User: The target is ketodeoxygluconokinase from Pseudomonadota.

Target sequence: MTCRLLGLGDNTVDTYVDRALQFPGGNAVNVAVLAHRLGAETGYMGCLGSDEAGKLIAKALHQEGVDTRRCRVLAGDNARAFIGHDGNDRYFLRSQRGVRGQWGGFLPEDLAYIAGFDLVHSSIYSELDADLAALRPSVRRFSYDFSEHWTDANLAATLPHLDIAFLSFPTGSDAECRDLARRCSEAGPGLVVVTRGERGSLALAGGVFHRHGITPAQIVDTLGAGDGFIAAFLLAVLEGREVPEALTAGAAHAAAVCAYQGGFGHGTPWSAAAEIAAC

Starting minibinder: MTLEELLEKVLKEKPPPEEIKRELLEFVRREAKKISPEEAEKLADNFAFMVSLFQIEQEKGGGKGGLSEEFKEKIIKFLKKIKKKLEEKK

This is the structural model for those sequences.
């Protein structure tokens, strides 16, 4: 039986200024594409600009076989991020919001489409928090990535709507990560995953903690590694695998994503000179 | 700082993007009282971004320290556009 997963949320074109390349990306896009490569049937619903950057994302999703029939194309510029590198470390030069977050509500046809998936994955980057209550009746299982941006306020507002929560806490002690996972579990989701950078991951399910280290990788690009973890983890869970096995799958796939540029590749040339001329 | 002083700093020192943005933002808010905070932020961010692109492009060509005359001309042209826009918002 084929698992069906919807990425519902953000997209961006990630422009590697120092490498003169740009890549399609975004948390929801990356999870949808990467889960598809792992054997899921996937869709993506988000806000695309009508510009060349939006077309780049749409083309990449089409080439990957990700369903986009309810994706929105809005008048305006697509979201873009401009990234430099110092060795393997990324730093952001600029973030362009574009049409990101311009949802304007959900039509009955959107809700019917959403309801057709076994799991919907979204994130703090999707700018959907105000819509979660309205979306919830149409969502069978709701996964959400807070990344490092979790706060007491956004956890209180968002966790009650979720089945699966991902959080990043690389600076937290073991006790702090466990406390965070317990607190989140008590507020809603039955499955909470805290990623800890080089110290791996911690999951809480049914009152039981599970741990996994990182899988060693030859690093070309860490962008999308967290999304790669999420994609493989969610698919393993949907296939009925136990949490330790899902953590192993997540770690292995995160390492695999690090072996190439961009979240799922599709690099195209980008010109600093052309960008400067348009300024 | 004046735009001329900022230009000299950019041409001579390769300051980090956040410093460029901060200095231009302060200048813009001082010189164009009618500009909205959002417009001022956008102008400063655009300038800092453009300078960062020139610096990166220069480094790929093997240069260190300063910007080529071609890039200097482009930076000056961009500052003139900013100055004209600020006159509209005094």
């Amino acid at each position: 039986m084929t698992c069906r997963l919807l990425g519902l949320g953000d997209n961006t074109v990630d422009t590697y200024v120092d490498r003169a390349l740009q890549f399609p990306g975004g948390n929801a896009v990356n999870v949808a594409v990467l889960a598809h490569r792992l054997g899921a049937e996937t869709g993506y619903m988000g806000c695309l600009g009508s510009d060349e950057a939006g077309k780049l994302i749409a083309k990449a999703l089409h080439q990957e076989g990700v369903d986009t029939r309810r994706c929105r194309v809005l008048a305006g510029d697509n979201a873009r991020a401009f990234i430099g590198h110092d060795g393997n470390d990324r730093y952001f030069l600029r973030s362009q919001r574009g049409v990101r977050g311009q949802w304007g509500g959900f039509l009955p046809e959107d809700l019917a489409y959403i309801a057709g998936f076994d799991l919907v994955h979204s994130s703090i980057y999707s700018e959907l928090d105000a819509d979660l209550a309205a979306l919830r009746p149409s969502v069978r299982r709701f996964s959400y990535d807070f990344s490092e941006h979790w706060t007491d306020a956004n956890l209180a507002a968002t966790l009650p709507h979720l089945d699966i929560a991902f959080l990043s806490f690389p600076t937290g002690s073991d006790a702090e990560c466990r406390d965070l996972a317990r607190r989140c579990s008590e507020a809603g989701p039955g499955l909470v995953v805290v990623t800890r950078g080089e110290r791996g991951s911690l999951a809480l399910a049914g009152g039981v903690f599970h741990r996994h280290g990182i899988t060693p990788a030859q690093i070309v690009d860490t962008l999308g590694a967290g999304d790669g973890f999420i994609a493989a983890f969610l698919l393993a869970v949907l296939e009925g695998r136990e949490v330790p096995e899902a953590l192993t799958a997540g770690a292995a796939h995160a390492a695999a994503v690090c072996a190439y540029q961009g979240g799922f590749g599709h690099g195209t040339p980008w010109s600093a000179a052309a960008e400067i001329a348009a300024c | 700082m004046t735009l001329e002083e900022l230009l000299e700093k950019v041409l001579k020192e390769k300051p980090p993007p956040e410093e460029i943005k901060r200095e231009l933002l302060e200048f813009v808010r001082r010189e164009a009282k009618k500009i909205s905070p959002e417009e001022a932020e956008k102008l400063a961010d655009n300038f800092a971004f453009m300078v960062s692109l020139f610096q990166i492009e220069q480094e790929k060509g093997g240069g260190k320290g300063g910007l080529s005359e071609e890039f200097k001309e482009k930076i000056i042209k961009f500052l003139k556009k900013i100055k004209k826009k600020l006159e509209e918002k005094k």

Nothing here is measured; all structures and binding effects are a model's predictions.

In the first trial, does predicted binding survive the binder replacement F49->H intact?

Advisor: No, it is predicted to weaken, so the starting design remains the current lead. F49, in binder helix 3, rests against target F82, R94 and E275. With histidine, the binder cannot be placed reliably. The smaller, more polar ring probably suits this aromatic and aliphatic surface less well.

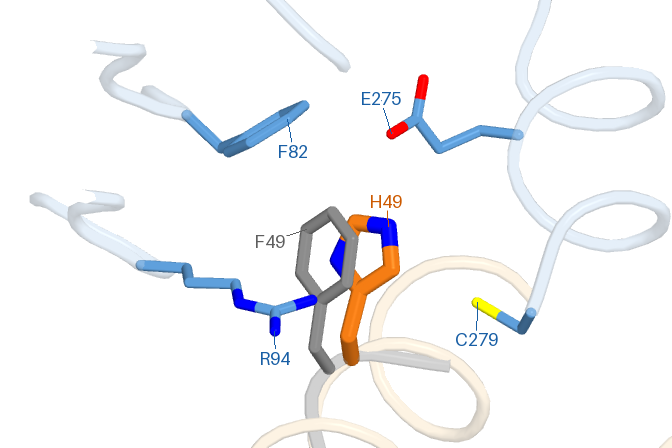
F49->H overlaid on the earlier complex, with the old side chain gray, the new one orange, and target F82, R94, E275 and C279 blue. These views use one predicted model apiece and draw its polar contacts as dashes; the text goes by what most predictions agree on, which may be fewer bonds.

User: What do E57->F and K60->N together do to affinity?

Advisor: Nothing meaningful; predicted affinity holds steady, and neither is kept. In binder helix 3, E57 only grazes target A272, whereas phenylalanine lies against A272 and V17. K60 skims target V17, D18 and A20, and asparagine skims only D18. Binder M50 and F71 gain contacts while L53 and F54 lose some, so the changes may cancel.

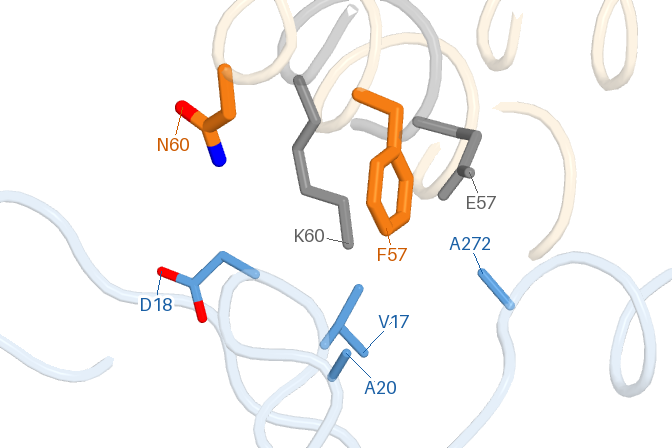
E57->F and K60->N with target V17, D18, A20 and A272.

User: Is the effect of K60->F on affinity positive, negative, or null?

Advisor: Negative, by prediction, so K60 stays. Its light contact with target V17, D18 and A20 gives way to an uncertain binding arrangement. A bulky ring may fit poorly beside the acidic D18.

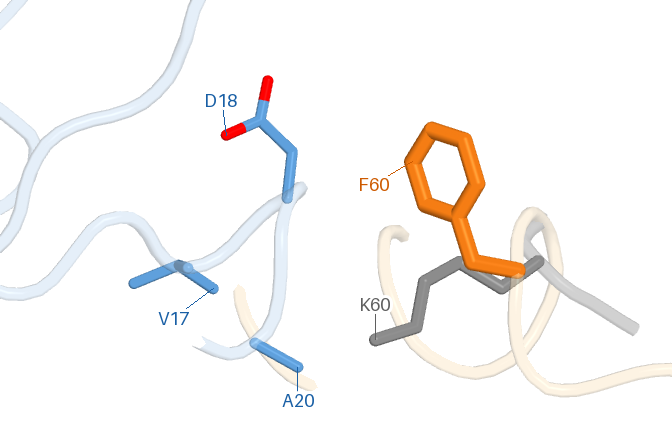
K60->F with target V17, D18 and A20.

User: Does binding survive L79->I intact?

Advisor: Yes, predicted binding is intact but no better, and the current lead stands. Neither side chain at this position in binder helix 4 steadily touches the target. Binder M50 loses contact with target I276 at no apparent cost.

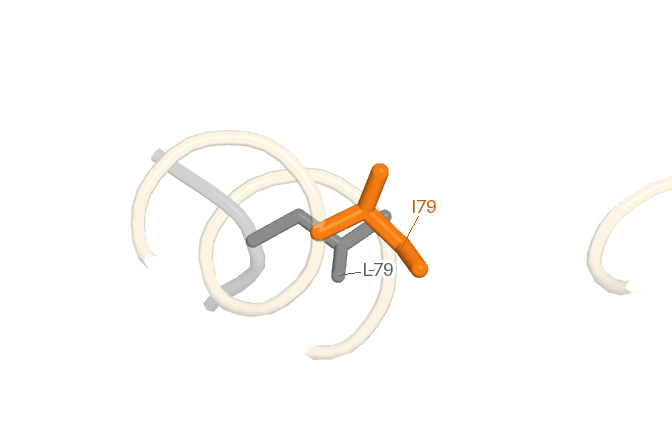
L79->I, with no target residue near enough to draw.

User: What do N46->D and S52->G do to affinity?

Advisor: They raise predicted affinity greatly, and both enter the current lead. In binder helix 3, the hydrogen bond from N46 to target R94 becomes a salt bridge from D46. Position 52 only brushes target L93, before and after. Binder F49 gains contact with target L93 and binder E57 with target I276, while binder M50 shifts from target I276 to C279. Pairing an acid with arginine is a plausible explanation, but neither replacement is tested alone.

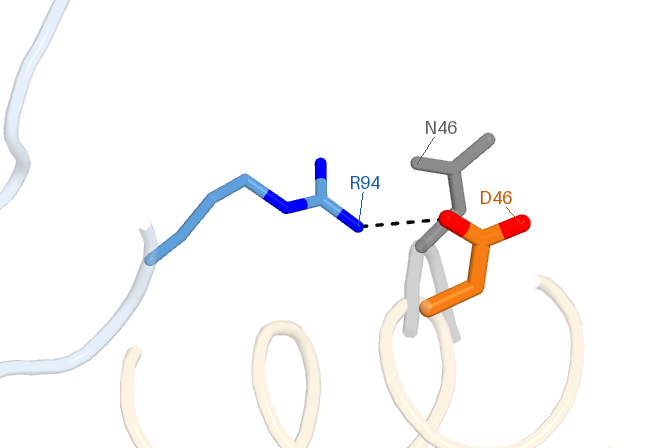
N46->D with target R94.

User: Is the effect of F54->Y with I56->M positive, negative, or null?

Advisor: Strongly negative for predicted affinity, so both are dropped. In binder helix 3, F54 sits against target I276 and C279, while tyrosine holds no lasting contact. Methionine keeps I56's contacts with target V17 and L93 but trades D18 for Y91. Binder F49, L53 and E57 also lose contacts, though F71 gains. Either the added hydroxyl or the longer, flexible chain could unsettle the helix's fit.

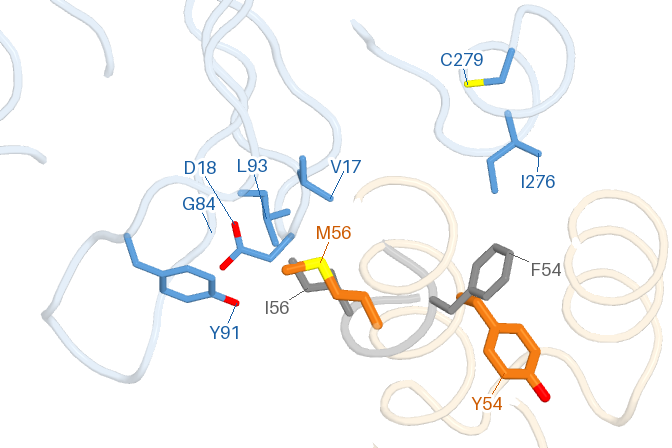
F54->Y and I56->M with target V17, D18, Y91, L93, I276 and C279.

User: Does binding survive K80->E intact?

Advisor: Yes, modelled binding is about the same, and the replacement is not kept. Position 80, in binder helix 4, has no stable target contact with either charge, which may explain the tolerance. A new hydrogen bond from binder K74 to the backbone of target C279 brings no clear benefit.

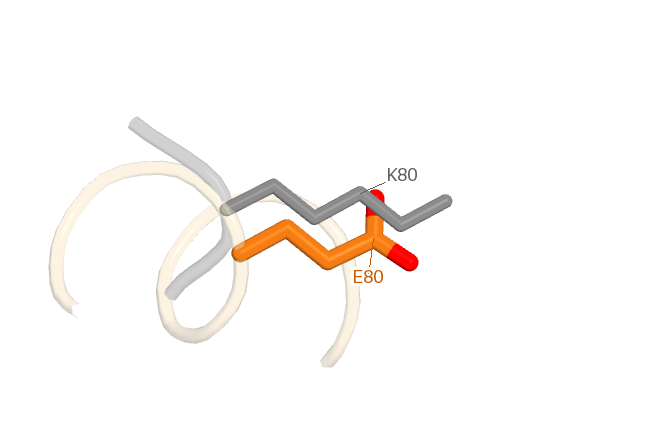
K80->E, with no target residue close enough to show.

User: What do I56->N and E57->Y do to affinity?

Advisor: They lower predicted affinity sharply, leaving the current lead unchanged. Asparagine still meets target V17 and hydrogen-bonds to Y91, but gives up I56's contacts with D18 and L93. Tyrosine loses E57's contacts with target A272 and I276, and binder K60 loses a hydrogen bond to the backbone of target V17. The new polar bond seems poor compensation, though the blame cannot be divided between the replacements.

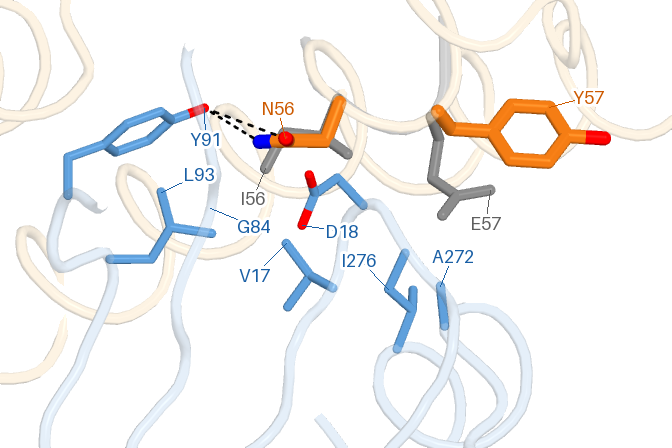
I56->N and E57->Y with target V17, D18, Y91, L93, A272 and I276.

User: Is the effect of D46->F with F49->K positive, negative, or null?

Advisor: Strongly negative in the prediction, and neither is kept. Binder D46 pairs with target R94, and binder F49 covers target F82, L93 and R94; the variant has no dependable placement. It removes an acid and puts a positive charge near that arginine, which probably turns attraction into repulsion while sacrificing the ring at 49.

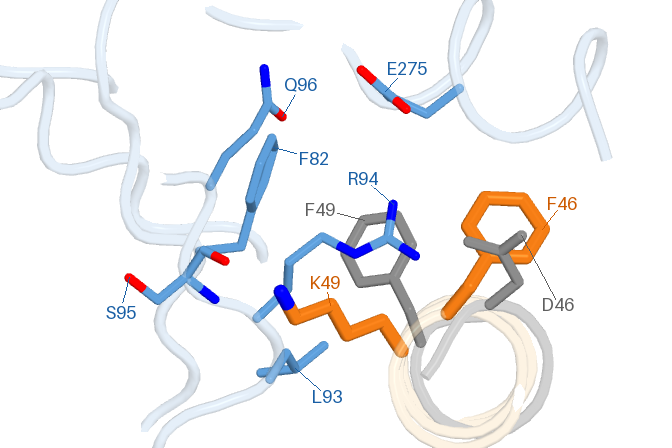
D46->F and F49->K overlaid on the earlier complex, with target F82, L93, R94 and E275.

User: Does binding survive I75->V intact?

Advisor: No, it is expected to weaken, so I75 stays. Neither residue makes sustained target contact from this site in binder helix 4. Binder E57 loses contact with target A272, but the contacts do not really explain the result. The smaller side chain might support the binder's fold less well.

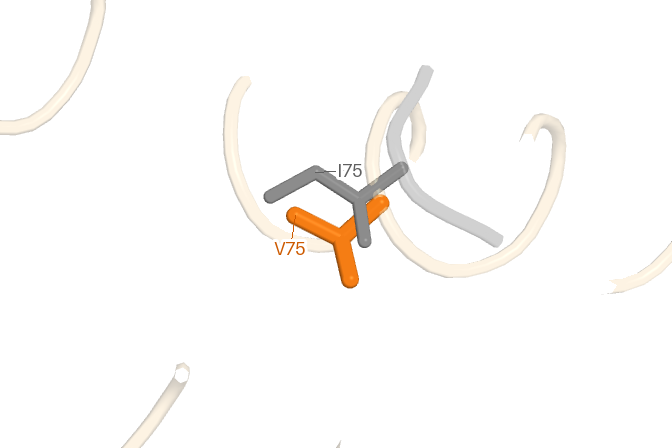
I75->V, with no target residue within drawing range.

User: What does K74->A do to affinity?

Advisor: It raises predicted affinity greatly and joins the current lead. In binder helix 4, K74 only skims target I276 and C279, whereas alanine nestles against A273 and I276. The short side chain probably lets the binder sit closer to this nonpolar stretch of target helix. Binder F49, M50 and L53 gain contacts with target C279, I276 and W270, respectively. The improvement comes even though binder D45 loses its salt bridge to target R94, and M50 and L53 leave target C279 and E275.

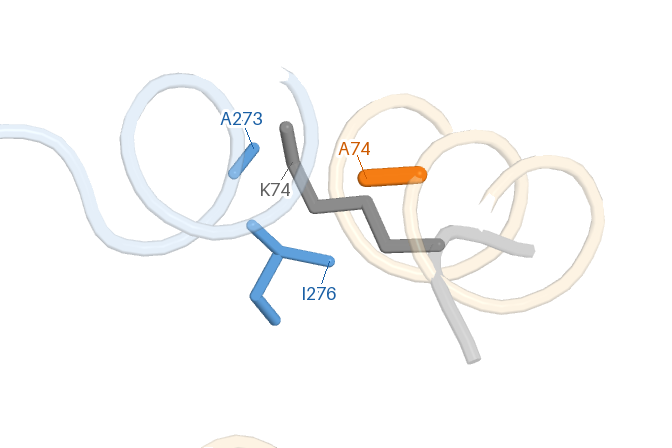
K74->A with target A273 and I276, the old binder overlaid on the new complex.

User: Is the effect of I56->V positive, negative, or null?

Advisor: Null for predicted affinity, so I56 stays. Valine retains contact with target V17 and D18 but no longer reaches L93. A branched, nonpolar side chain seems sufficient here, even when slightly shorter.

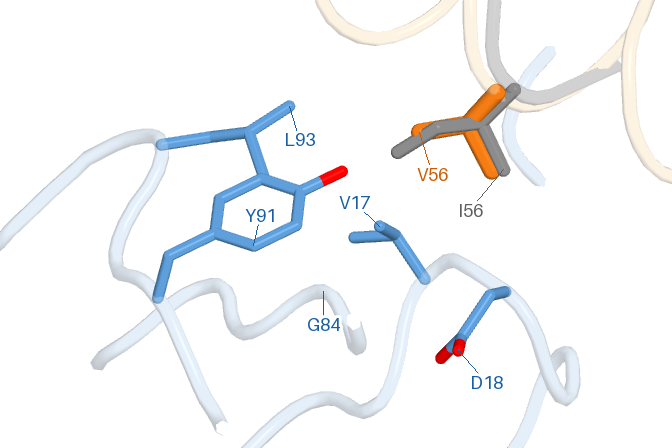
I56->V with target V17, D18, Y91 and L93.

User: Does binding survive L53->E with I56->L intact?

Advisor: No, predicted binding weakens severely, and both are discarded. L53, in binder helix 3, lies among target V17, W270 and I276, while I56 meets target V17, D18 and L93. The variant yields no convincing complex. Burying a charge among L53's nonpolar partners is probably costly, although leucine's different shape at 56 may contribute.

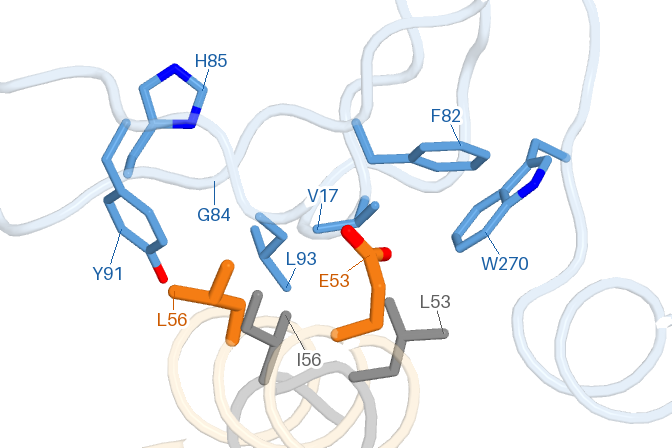
L53->E and I56->L overlaid on the earlier complex, with target V17, F82, Y91, L93 and W270.

User: What do F49->E and K81->F do to affinity?

Advisor: They lower computed affinity steeply, so the current lead stands. Binder F49 touches target F82, L93, R94, E275 and C279, and K81, in binder helix 4, hydrogen-bonds to the backbone of C279. Where the variant sits is uncertain. Glutamate cannot supply the ring's broad surface, and a phenyl group cannot donate that hydrogen bond, so either loss may matter.

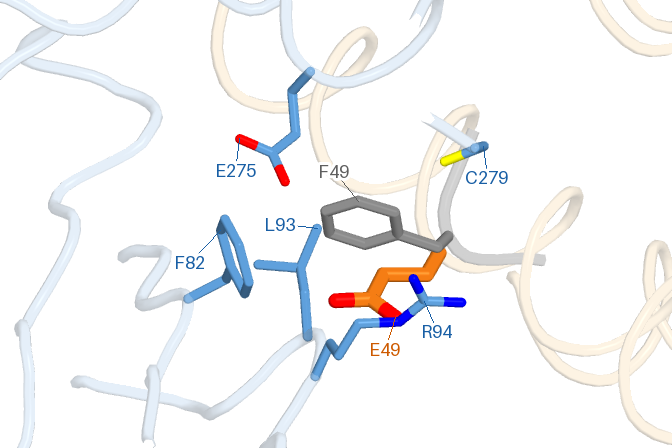
F49->E overlaid on the earlier complex, with target F82, L93, R94, E275 and C279.

User: Is the effect of K60->R positive, negative, or null?

Advisor: Strongly negative for modelled affinity, and K60 stays. Arginine keeps lysine's contact with target D18 and adds a hydrogen bond to its backbone, while binder D45 regains its salt bridge to target R94. However, binder F49, A74 and F78 lose contact with target C279, A273 and I276, respectively. Accommodating the larger group may tilt the binder away from that end of the site.

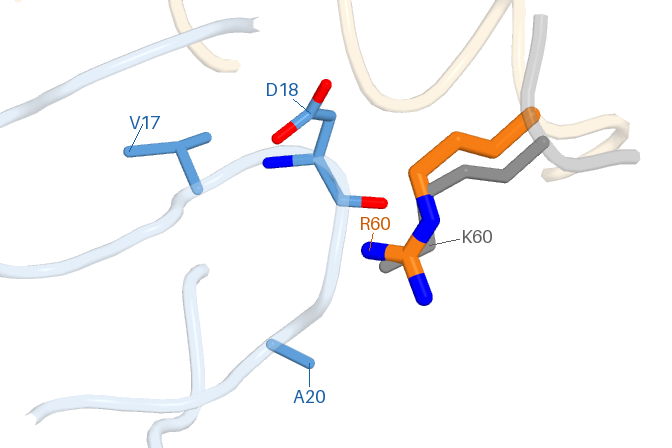
K60->R with target V17, D18 and A20.

User: Does binding survive D45->N with I56->P intact?

Advisor: No, it is predicted to weaken greatly, and neither is kept. In binder helix 3, D45 has a backbone hydrogen bond with target R94, and I56 rests on target V17, D18 and L93. No reliable arrangement emerges for the variant. Proline probably distorts the helix, though removing the charge at 45 may also hurt.

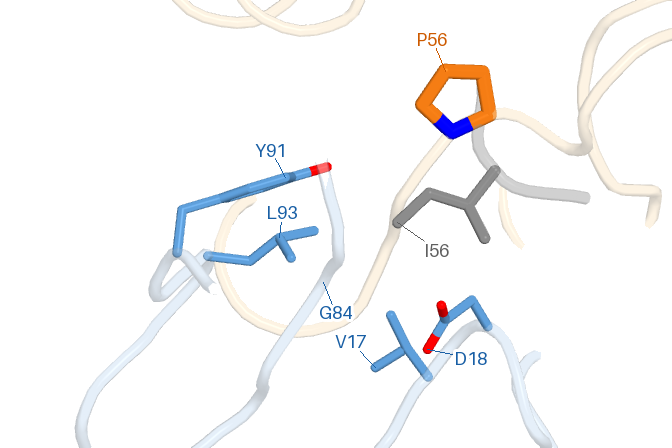
I56->P overlaid on the earlier complex, with target V17, D18, Y91 and L93.

User: Which design is best overall?

Advisor: The one carrying N46->D, S52->G and K74->A. It has a confidently modelled interface and is predicted to bind far better than the start.

Final sequence: MTLEELLEKVLKEKPPPEEIKRELLEFVRREAKKISPEEAEKLADDFAFMVGLFQIEQEKGGGKGGLSEEFKEAIIKFLKKIKKKLEEKK

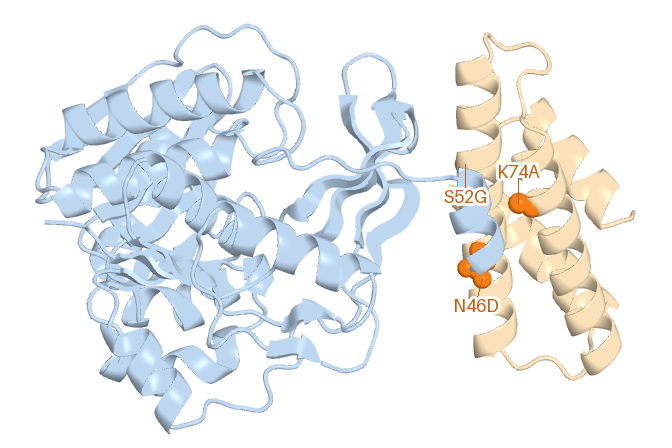
The whole final complex, with the target pale blue, the binder pale orange, and side chains that differ from the start as orange spheres.

User: What does this target want from a binder?

Advisor: The predictions favor a largely nonpolar face on binder helix 3: phenylalanine at 49 against target F82, L93 and R94, leucine at 53 against target V17, W270 and I276, and isoleucine or valine at 56 against target V17 and D18. Alongside, they favor aspartate at 46 to pair with target R94, a change seen only together with glycine at 52.

On binder helix 4, they favor a small alanine at 74 against target A273 and I276. Binder F71 and F78 add aromatic contact around I276, and binder K81 bonds to the backbone of target C279.

They argue against histidine at binder position 49, phenylalanine or arginine at 60, and valine at 75. Paired replacements also caution, less conclusively, against charges at 49 or 53, tyrosine at 54 or 57, and methionine, asparagine or proline at 56. An extra hydrogen bond appears to be a poor trade when it costs close packing elsewhere.